Mutations in a minibinder against a NusG-like domain

A loop proline flanked by two methionines marked the binding site on the target, a NusG-like N-terminal domain-containing protein from Bacteroidales. The binder was a 68-residue protein with three helices.

Target sequence: MGVQDVYHETEKSFANGTNDREAHPKRWIAVLVQMNCEKKTATQLGKAGYETYIPTQQEIHQWSDRKKKVNRLIMPMVVFVRATVNEEEWLRNQSYIFRLLALPGSDEDKRKFATSIPDYQIDRLKFMLENAETEVTIVSDLHAGDKVYVASGSLKGLEGVVSEADDKHSIVGVLIDGLGYACVKIAKHCLTAK

Starting binder: DERKRRRNAEQKRWVAQLFRIFEEYLANDPEKLDSDAAVQFKGQMEGFLAMNEEQLAEHDEETEAEEQ

A model of the two together, with the target as the first chain:
């Protein structure tokens, strides 16, 4: 341990600031849970020290006799969890988690690791759901075209892939590895090629 | 009313997509095909997809109970 040439600050941060089981980087994975238990599951995982995310889209309108904002679940039965591969076994053994989602057919040991979802994909999904003025939908199959950038409007800054919609609109999709695309309809004049 | 119908259709499409992913897992996964958990999970998805508008309205109220 007395190796020179290494900053004390760096060694303090990496050597023992985490525990030994975190030799692998954290990344997003998706877990399949019982319907109507998404929030409860996320709360239990949060208490266990995990960062979680449940995709919701806020309804803009209120009821006639009640004025409330409602967070509509976009992906029932799914919770995103930020975890390392070493943490997957513990997650798999929780009674409230049915399964970690993994891509089929990529390896002989197909149950070895959950599908890693890059941080930027979750970041784009959050941005889309927070700023979209129209319904966001999840589709498993999208005939995706070129990469695009939203240059104006409420989704300015969103990056995604474009698909056909109509004369004046395009579908912009954000890939979510292992699950499909989060899609929203955007006016074509708001889009530029990336 | 019409917003509710759209929301119901949207949720059914998502659950149907998830059901196809689930079936693909079973086809490619050497795990137990009829484990108690897998059977219950399949039943939840099938039950949801079979609900009529009134049953979905009751289900949506339970989901929306988390609003504040």
């Amino acid at each position: 341990m007395g190796v020179q040439d290494v900053y004390h600050e760096t060694e303090k941060s990496f050597a023992n600031g985490t525990n030994d089981r975190e030799a692998h980087p954290k990344r997003w994975i998706a877990v399949l849970v019982q319907m109507n238990c998404e929030k409860k599951t996320a709360t239990q995982l949060g208490k266990a020290g995990y960062e979680t995310y449940i995709p919701t889209q806020q309804e803009i309108h209120q009821w006639s006799d009640r004025k409330k904002k409602v967070n509509r679940l976009i992906m029932p039965m799914v919770v995103f969890v930020r975890a390392t591969v070493n943490e997957e076994e513990w997650l798999r053994n929780q009674s409230y988690i049915f399964r970690l989602l993994a891509l089929p057919g990529s390896d002989e040991d197909k149950r070895k690791f959950a599908t890693s979802i890059p941080d930027y994909q979750i970041d784009r999904l959050k941005f889309m759901l927070e700023n979209a003025e129209t319904e966001v939908t999840i589709v498993s199959d999208l005939h995706a075209g070129d990469k695009v950038y939203v240059a104006s409007g409420s989704l300015k800054g969103l990056e995604g892939v474009v698909s056909e919609a109509d004369d004046k609109h395009s579908i912009v999709g954000v890939l979510i590895d292992g699950l499909g695309y989060a899609c929203v309809k955007i006016a074509k004049h708001c889009l530029t090629a990336k | 009313d019409e917003r509710k119908r759209r929301r119901n259709a949207e949720q059914k499409r998502w659950v149907a997509q998830l059901f196809r992913i689930f079936e693909e897992y079973l086809a490619n996964d050497p795990e137990k095909l009829d484990s108690d958990a897998a059977v219950q999970f399949k039943g939840q998805m099938e039950g949801f997809l079979a609900m009529n508008e009134e049953q979905l309205a009751e289900h949506d109220e339970e989901t929306e109970a988390e609003e504040q």

All structures and outcomes reported here were computationally predicted and assessed at the binding interface, not measured.

1. The first mutant combined Gln17Ile in helix 1 with Glu66Gln in helix 3. Gln17 had hydrogen-bonded to the backbone of target Ile138 and touched Val139 and Ser140, while Glu66 had no steady contact. The mutant was predicted to bind more tightly than the starting design and became the baseline. Ile17 lay against all three target residues, and Gln66 hydrogen-bonded to the backbone of target Asn36. Either change could have supplied the gain.

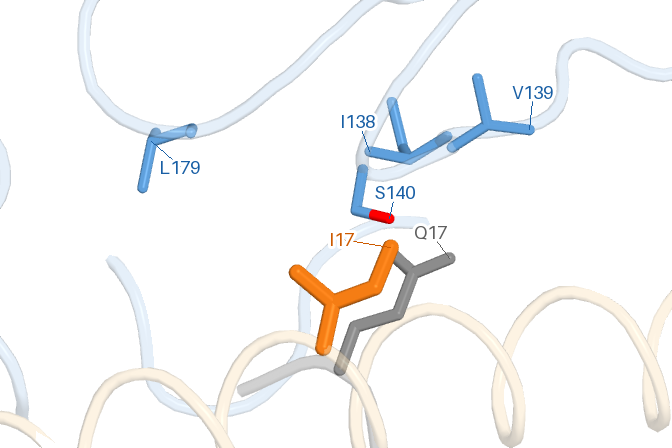
Gln17Ile beside target Ile138, Val139, Ser140 and Leu179, with the old side chain gray, the new one orange and target residues blue. The close-ups each come from a single predicted structure, whose polar contacts are dashed; the text goes by what most predictions agree on, which may be fewer bonds.

2. Ile17Lys and Phe48Tyr replaced the isoleucine on target residues 138–140 and a helix 2 ring on target Met35. The predicted comparison was a tie, so the baseline stayed. Lys17 traded its position's earlier contacts for a hydrogen bond to the backbone of target Leu179, possibly an even exchange, and Tyr48 remained on Met35.

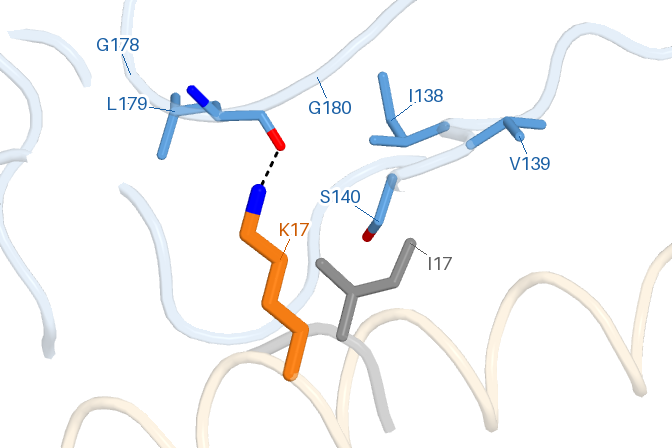
Ile17Lys near target Ile138, Val139, Ser140 and Leu179.

3. Trp14Leu was paired with Lys32Glu. Trp14 had nestled among target Met75, Pro76, Val78, Ile138 and Leu179, hydrogen-bonding to the Pro76 backbone, while loop residue Lys32 lay beside target Arg99. Predicted binding decreased sharply, and both mutations were dropped. The mutant could not be placed reliably on the target. Losing the broad indole ring and its hydrogen bond was the likeliest cause, although neither mutation was tested alone.

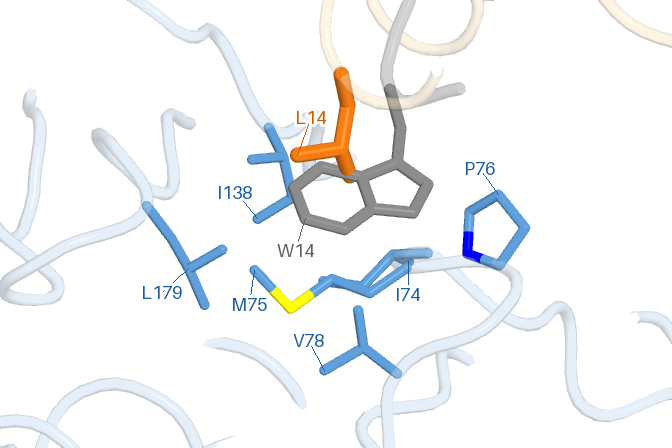
Trp14Leu among target Met75, Pro76, Val78, Ile138 and Leu179.

4. Arg7Tyr changed a helix 1 residue that formed a salt bridge with target Glu59 but also sat against the like charge of Arg72. The mutant outperformed the baseline in the prediction and replaced it. Tyr7 contacted target Gln57, Glu59, Arg72 and Glu135. A neutral ring probably suited this patch of mixed charges by preserving packing without repelling Arg72.

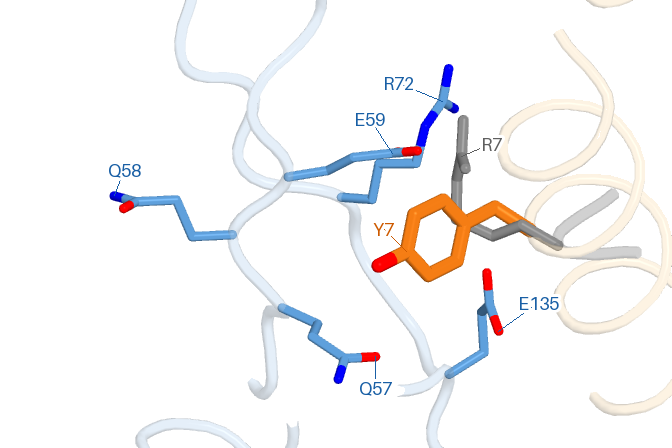
Arg7Tyr with target Gln57, Glu59, Arg72 and Glu135.

5. Tyr25Asp, late in helix 1, replaced a residue that touched target Arg99, Leu101 and Ala102 and hydrogen-bonded to the backbones of Leu100 and Ala102. Tighter binding was predicted, and the mutation was kept. Asp25 stayed against Arg99 and Leu101 and formed a salt bridge with Arg99, suggesting that a short, complementary charge was worth more here than aromatic bulk. Binder Ile21 and Asn28 also gained contacts with target Leu179 and Arg111, respectively.

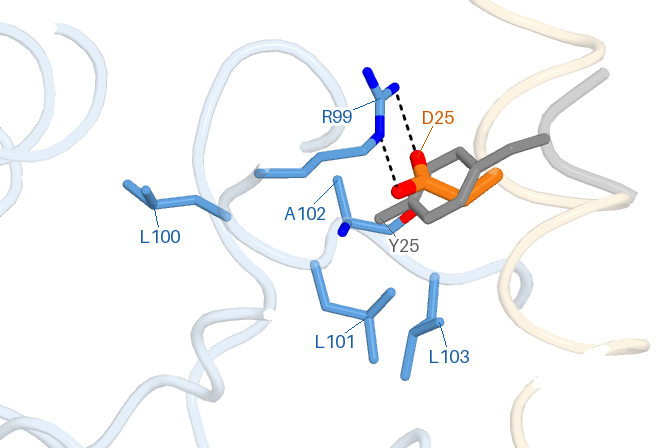
Tyr25Asp beside target Arg99, Leu100, Leu101 and Ala102.

6. Ile21Met put a longer, flexible side chain where helix 1 rested on target Leu101 and Leu179. The baseline held a large predicted advantage and was retained. Met21 touched target Arg99 and Leu101, and its backbone hydrogen-bonded to Arg99. The binder shifted as a whole, losing contacts between its Ile17 and target Val139 and between its Asn28 and target Arg111. The compact, branched isoleucine may have helped seat the helix.

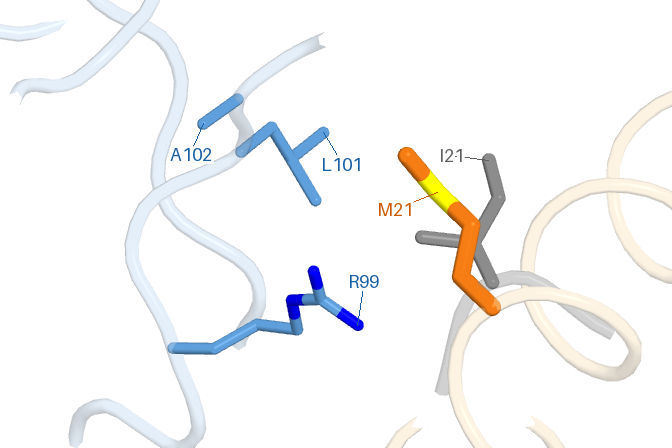
Ile21Met near target Arg99, Leu101 and Ala102, with the old binder laid onto the new pose.

7. Ile17Val shortened the side chain on target Val139 and Ser140, while Asp25Glu lengthened the one on target Arg99 and Leu101. Computed binding fell steeply, and neither was kept. Val17 reached only Ser140. Glu25 preserved the salt bridge but lost the packing, and binder Asp29 lost its own salt bridge to Arg99. The longer acid may have disturbed this cluster of charges, but its effect could not be separated from that of the valine.

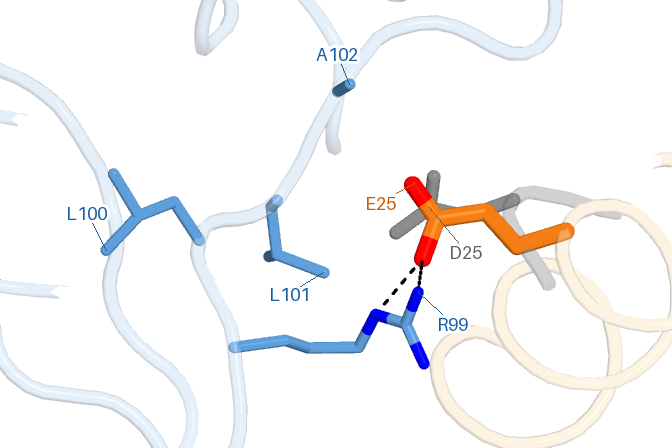
Asp25Glu beside target Arg99, Leu100, Leu101 and Ala102.

8. Phe41Ala removed a helix 2 ring that contacted target Leu32, Val33, Met77 and Phe98. The mutant was predicted to surpass the baseline and was carried forward. Ala41 touched only Phe98, but binder Leu18 and Phe22 now reached target Leu32. The bulky ring may have kept these helix 1 residues from settling onto the hydrophobic surface.

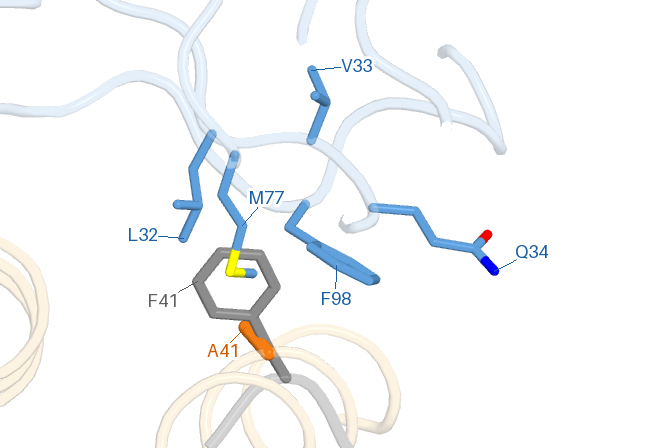
Phe41Ala among target Leu32, Val33, Met77 and Phe98.

9. Tyr7Asp and His59Val altered residues resting on target Arg72 and Met35, respectively. The mutant was expected to bind about as tightly as the baseline, which stayed in place. Asp7 formed a salt bridge with Arg72 but lay near the negative charges of target Glu59 and Glu135, so attraction and repulsion may have cancelled. Val59, in helix 3, only grazed target Asn36.

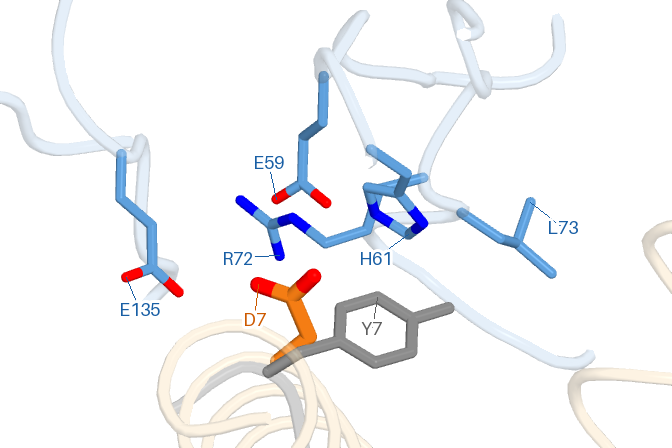
Tyr7Asp with target Glu59, Arg72 and Glu135.

10. Ala41Val enlarged the small side chain facing target Phe98. The predicted advantage went to the baseline, so alanine remained. Val41 reached target Leu32 as well as Phe98, but binder Asp25 lost its hold on target Ala102, and binder Gln40 left Phe98. Together with the phenylalanine result, this suggested that bulk at position 41 interfered with the fit elsewhere.

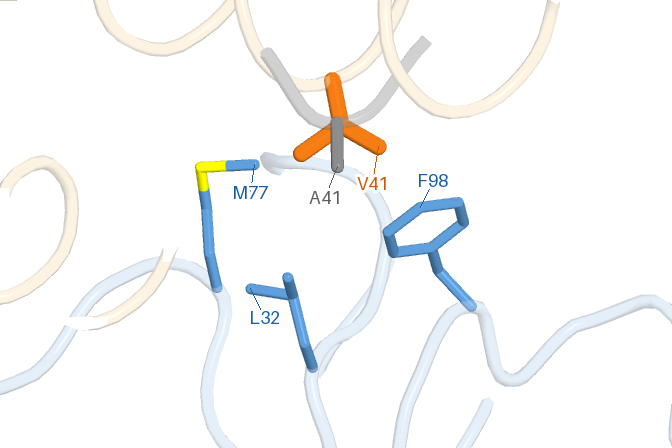
Ala41Val facing target Leu32, Met77 and Phe98.

11. Ile17Arg and Glu24Ala changed two helix 1 residues, the first on target Val139 and Ser140 and the second on target Pro104. Predicted binding showed essentially no change, and neither was adopted. Arg17 kept Ser140 and, like the earlier lysine, hydrogen-bonded to the backbone of target Leu179. Ala24 still touched Pro104, a contact that apparently needed no charge.

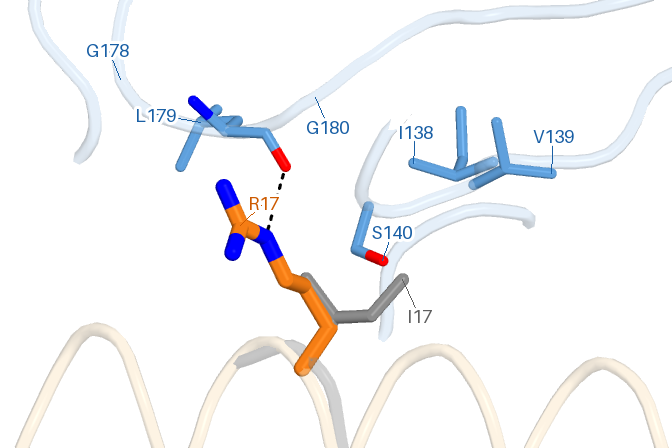
Ile17Arg near target Val139, Ser140 and Leu179.

12. Glu10Arg in helix 1 was combined with Glu67Leu in helix 3. Glu10 had rested on target Thr137, and Glu67 had only brushed target Lys39. The pair outperformed the baseline in modelled binding and was retained. Arg10 kept Thr137, formed salt bridges with target Glu59 and Glu135, and hydrogen-bonded to the Val136 backbone. Leu67 packed against target Thr56, Asn71 and Leu73. Both the better charge match and the added packing plausibly contributed.

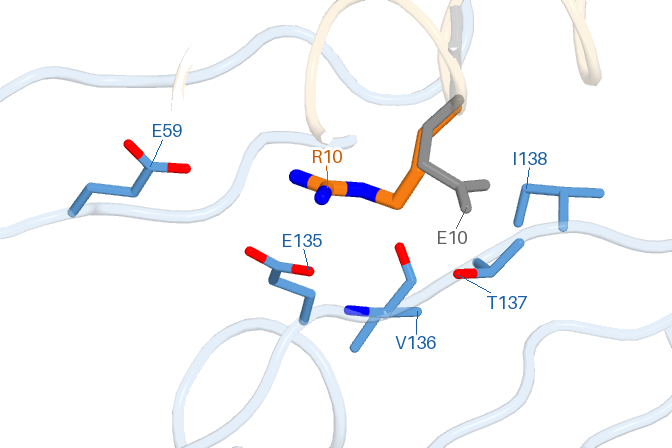
Glu10Arg with target Glu59, Glu135, Val136 and Thr137.

13. Arg3Phe, near the start of helix 1, replaced a residue that touched target Glu59 and hydrogen-bonded to His61. Binding was predicted to be about as tight as before, leaving the baseline unchanged. Phe3 lay against His61 alone, and binder Arg10 lost its salt bridge to target Glu135. Packing between the two rings may have offset the lost polar contacts.

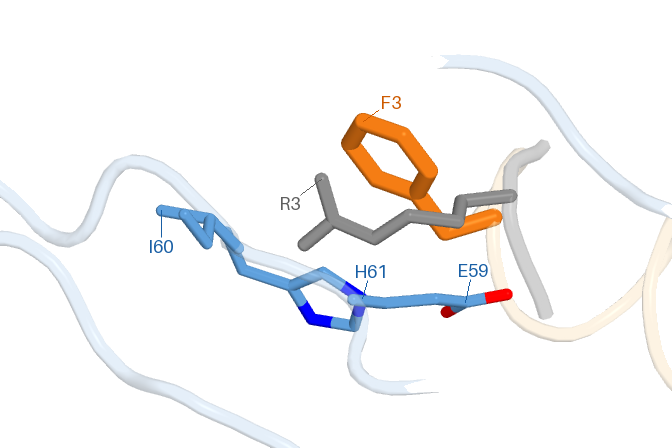
Arg3Phe beside target Glu59, Ile60 and His61.

14. Gln44Phe changed a helix 2 residue that contacted target Gln34, Met77 and Phe98 and hydrogen-bonded to the Met35 backbone. Neither design had a clear predicted advantage, so glutamine stayed. Phe44 packed against all four residues, perhaps compensating for the hydrogen bond. The salt bridge from binder Arg10 to target Glu135 was again absent.

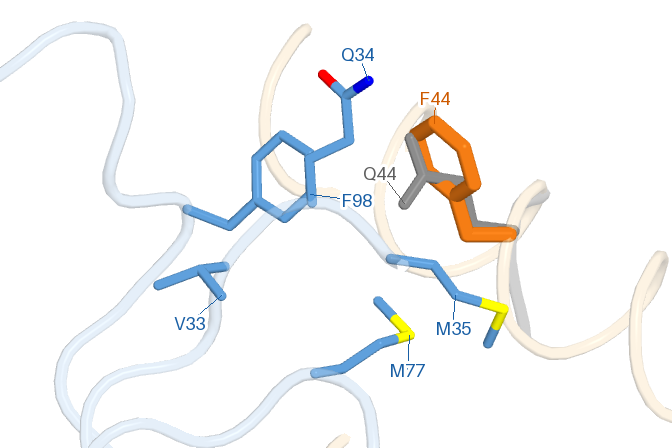
Gln44Phe among target Gln34, Met35, Met77 and Phe98.

15. Arg3Ala and Arg6Lys replaced one arginine on target Glu59 and His61 and another salt-bridged to target Glu135. Computed binding was about the same, and the baseline stood. Ala3 scarcely reached Glu59, Lys6 made no steady contact, and binder Arg10 lost its bridge to Glu135. The contacts did not explain why these losses cost so little.

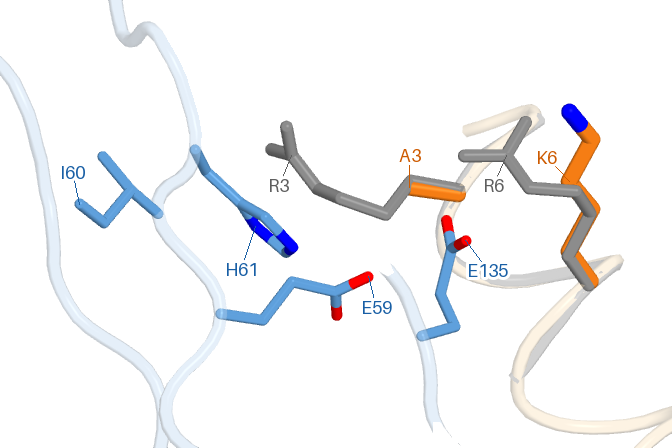
Arg3Ala and Arg6Lys near target Glu59, His61 and Glu135.

The best design was mutant 12, which carried Arg7Tyr, Glu10Arg, Gln17Ile, Tyr25Asp, Phe41Ala, Glu66Gln and Glu67Leu. It was predicted to bind far better than the starting design, with a confidently modelled interface.

Final binder: DERKRRYNARQKRWVAILFRIFEEDLANDPEKLDSDAAVQAKGQMEGFLAMNEEQLAEHDEETEAQLQ

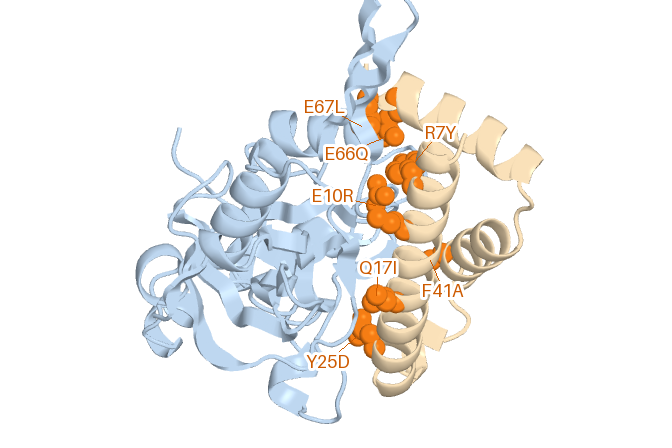
The final complex, with the target pale blue, the binder pale orange and side chains that differ from the start as orange spheres.

The predictions favored a hydrophobic face on binder helix 1, with Trp14 at the target's Pro76 loop and Ile21 against Leu179. Around that face, they favored neutral Tyr7 on target Arg72, a short acid at position 25 for target Arg99, and a small alanine at position 41 opposite target Phe98. Further gains came in pairs, so their credit was shared: Ile17 with a hydrogen-bonding Gln66, and Arg10 between target Glu59 and Glu135 with a nonpolar Leu67 against target Leu73.

Binder positions 3, 6, 24, 44, 48 and 59 tolerated the replacements tried, and position 17 accepted long, basic side chains. The predictions disfavored methionine at 21, valine or phenylalanine at 41, and the combinations Trp14Leu with Lys32Glu and Ile17Val with Asp25Glu.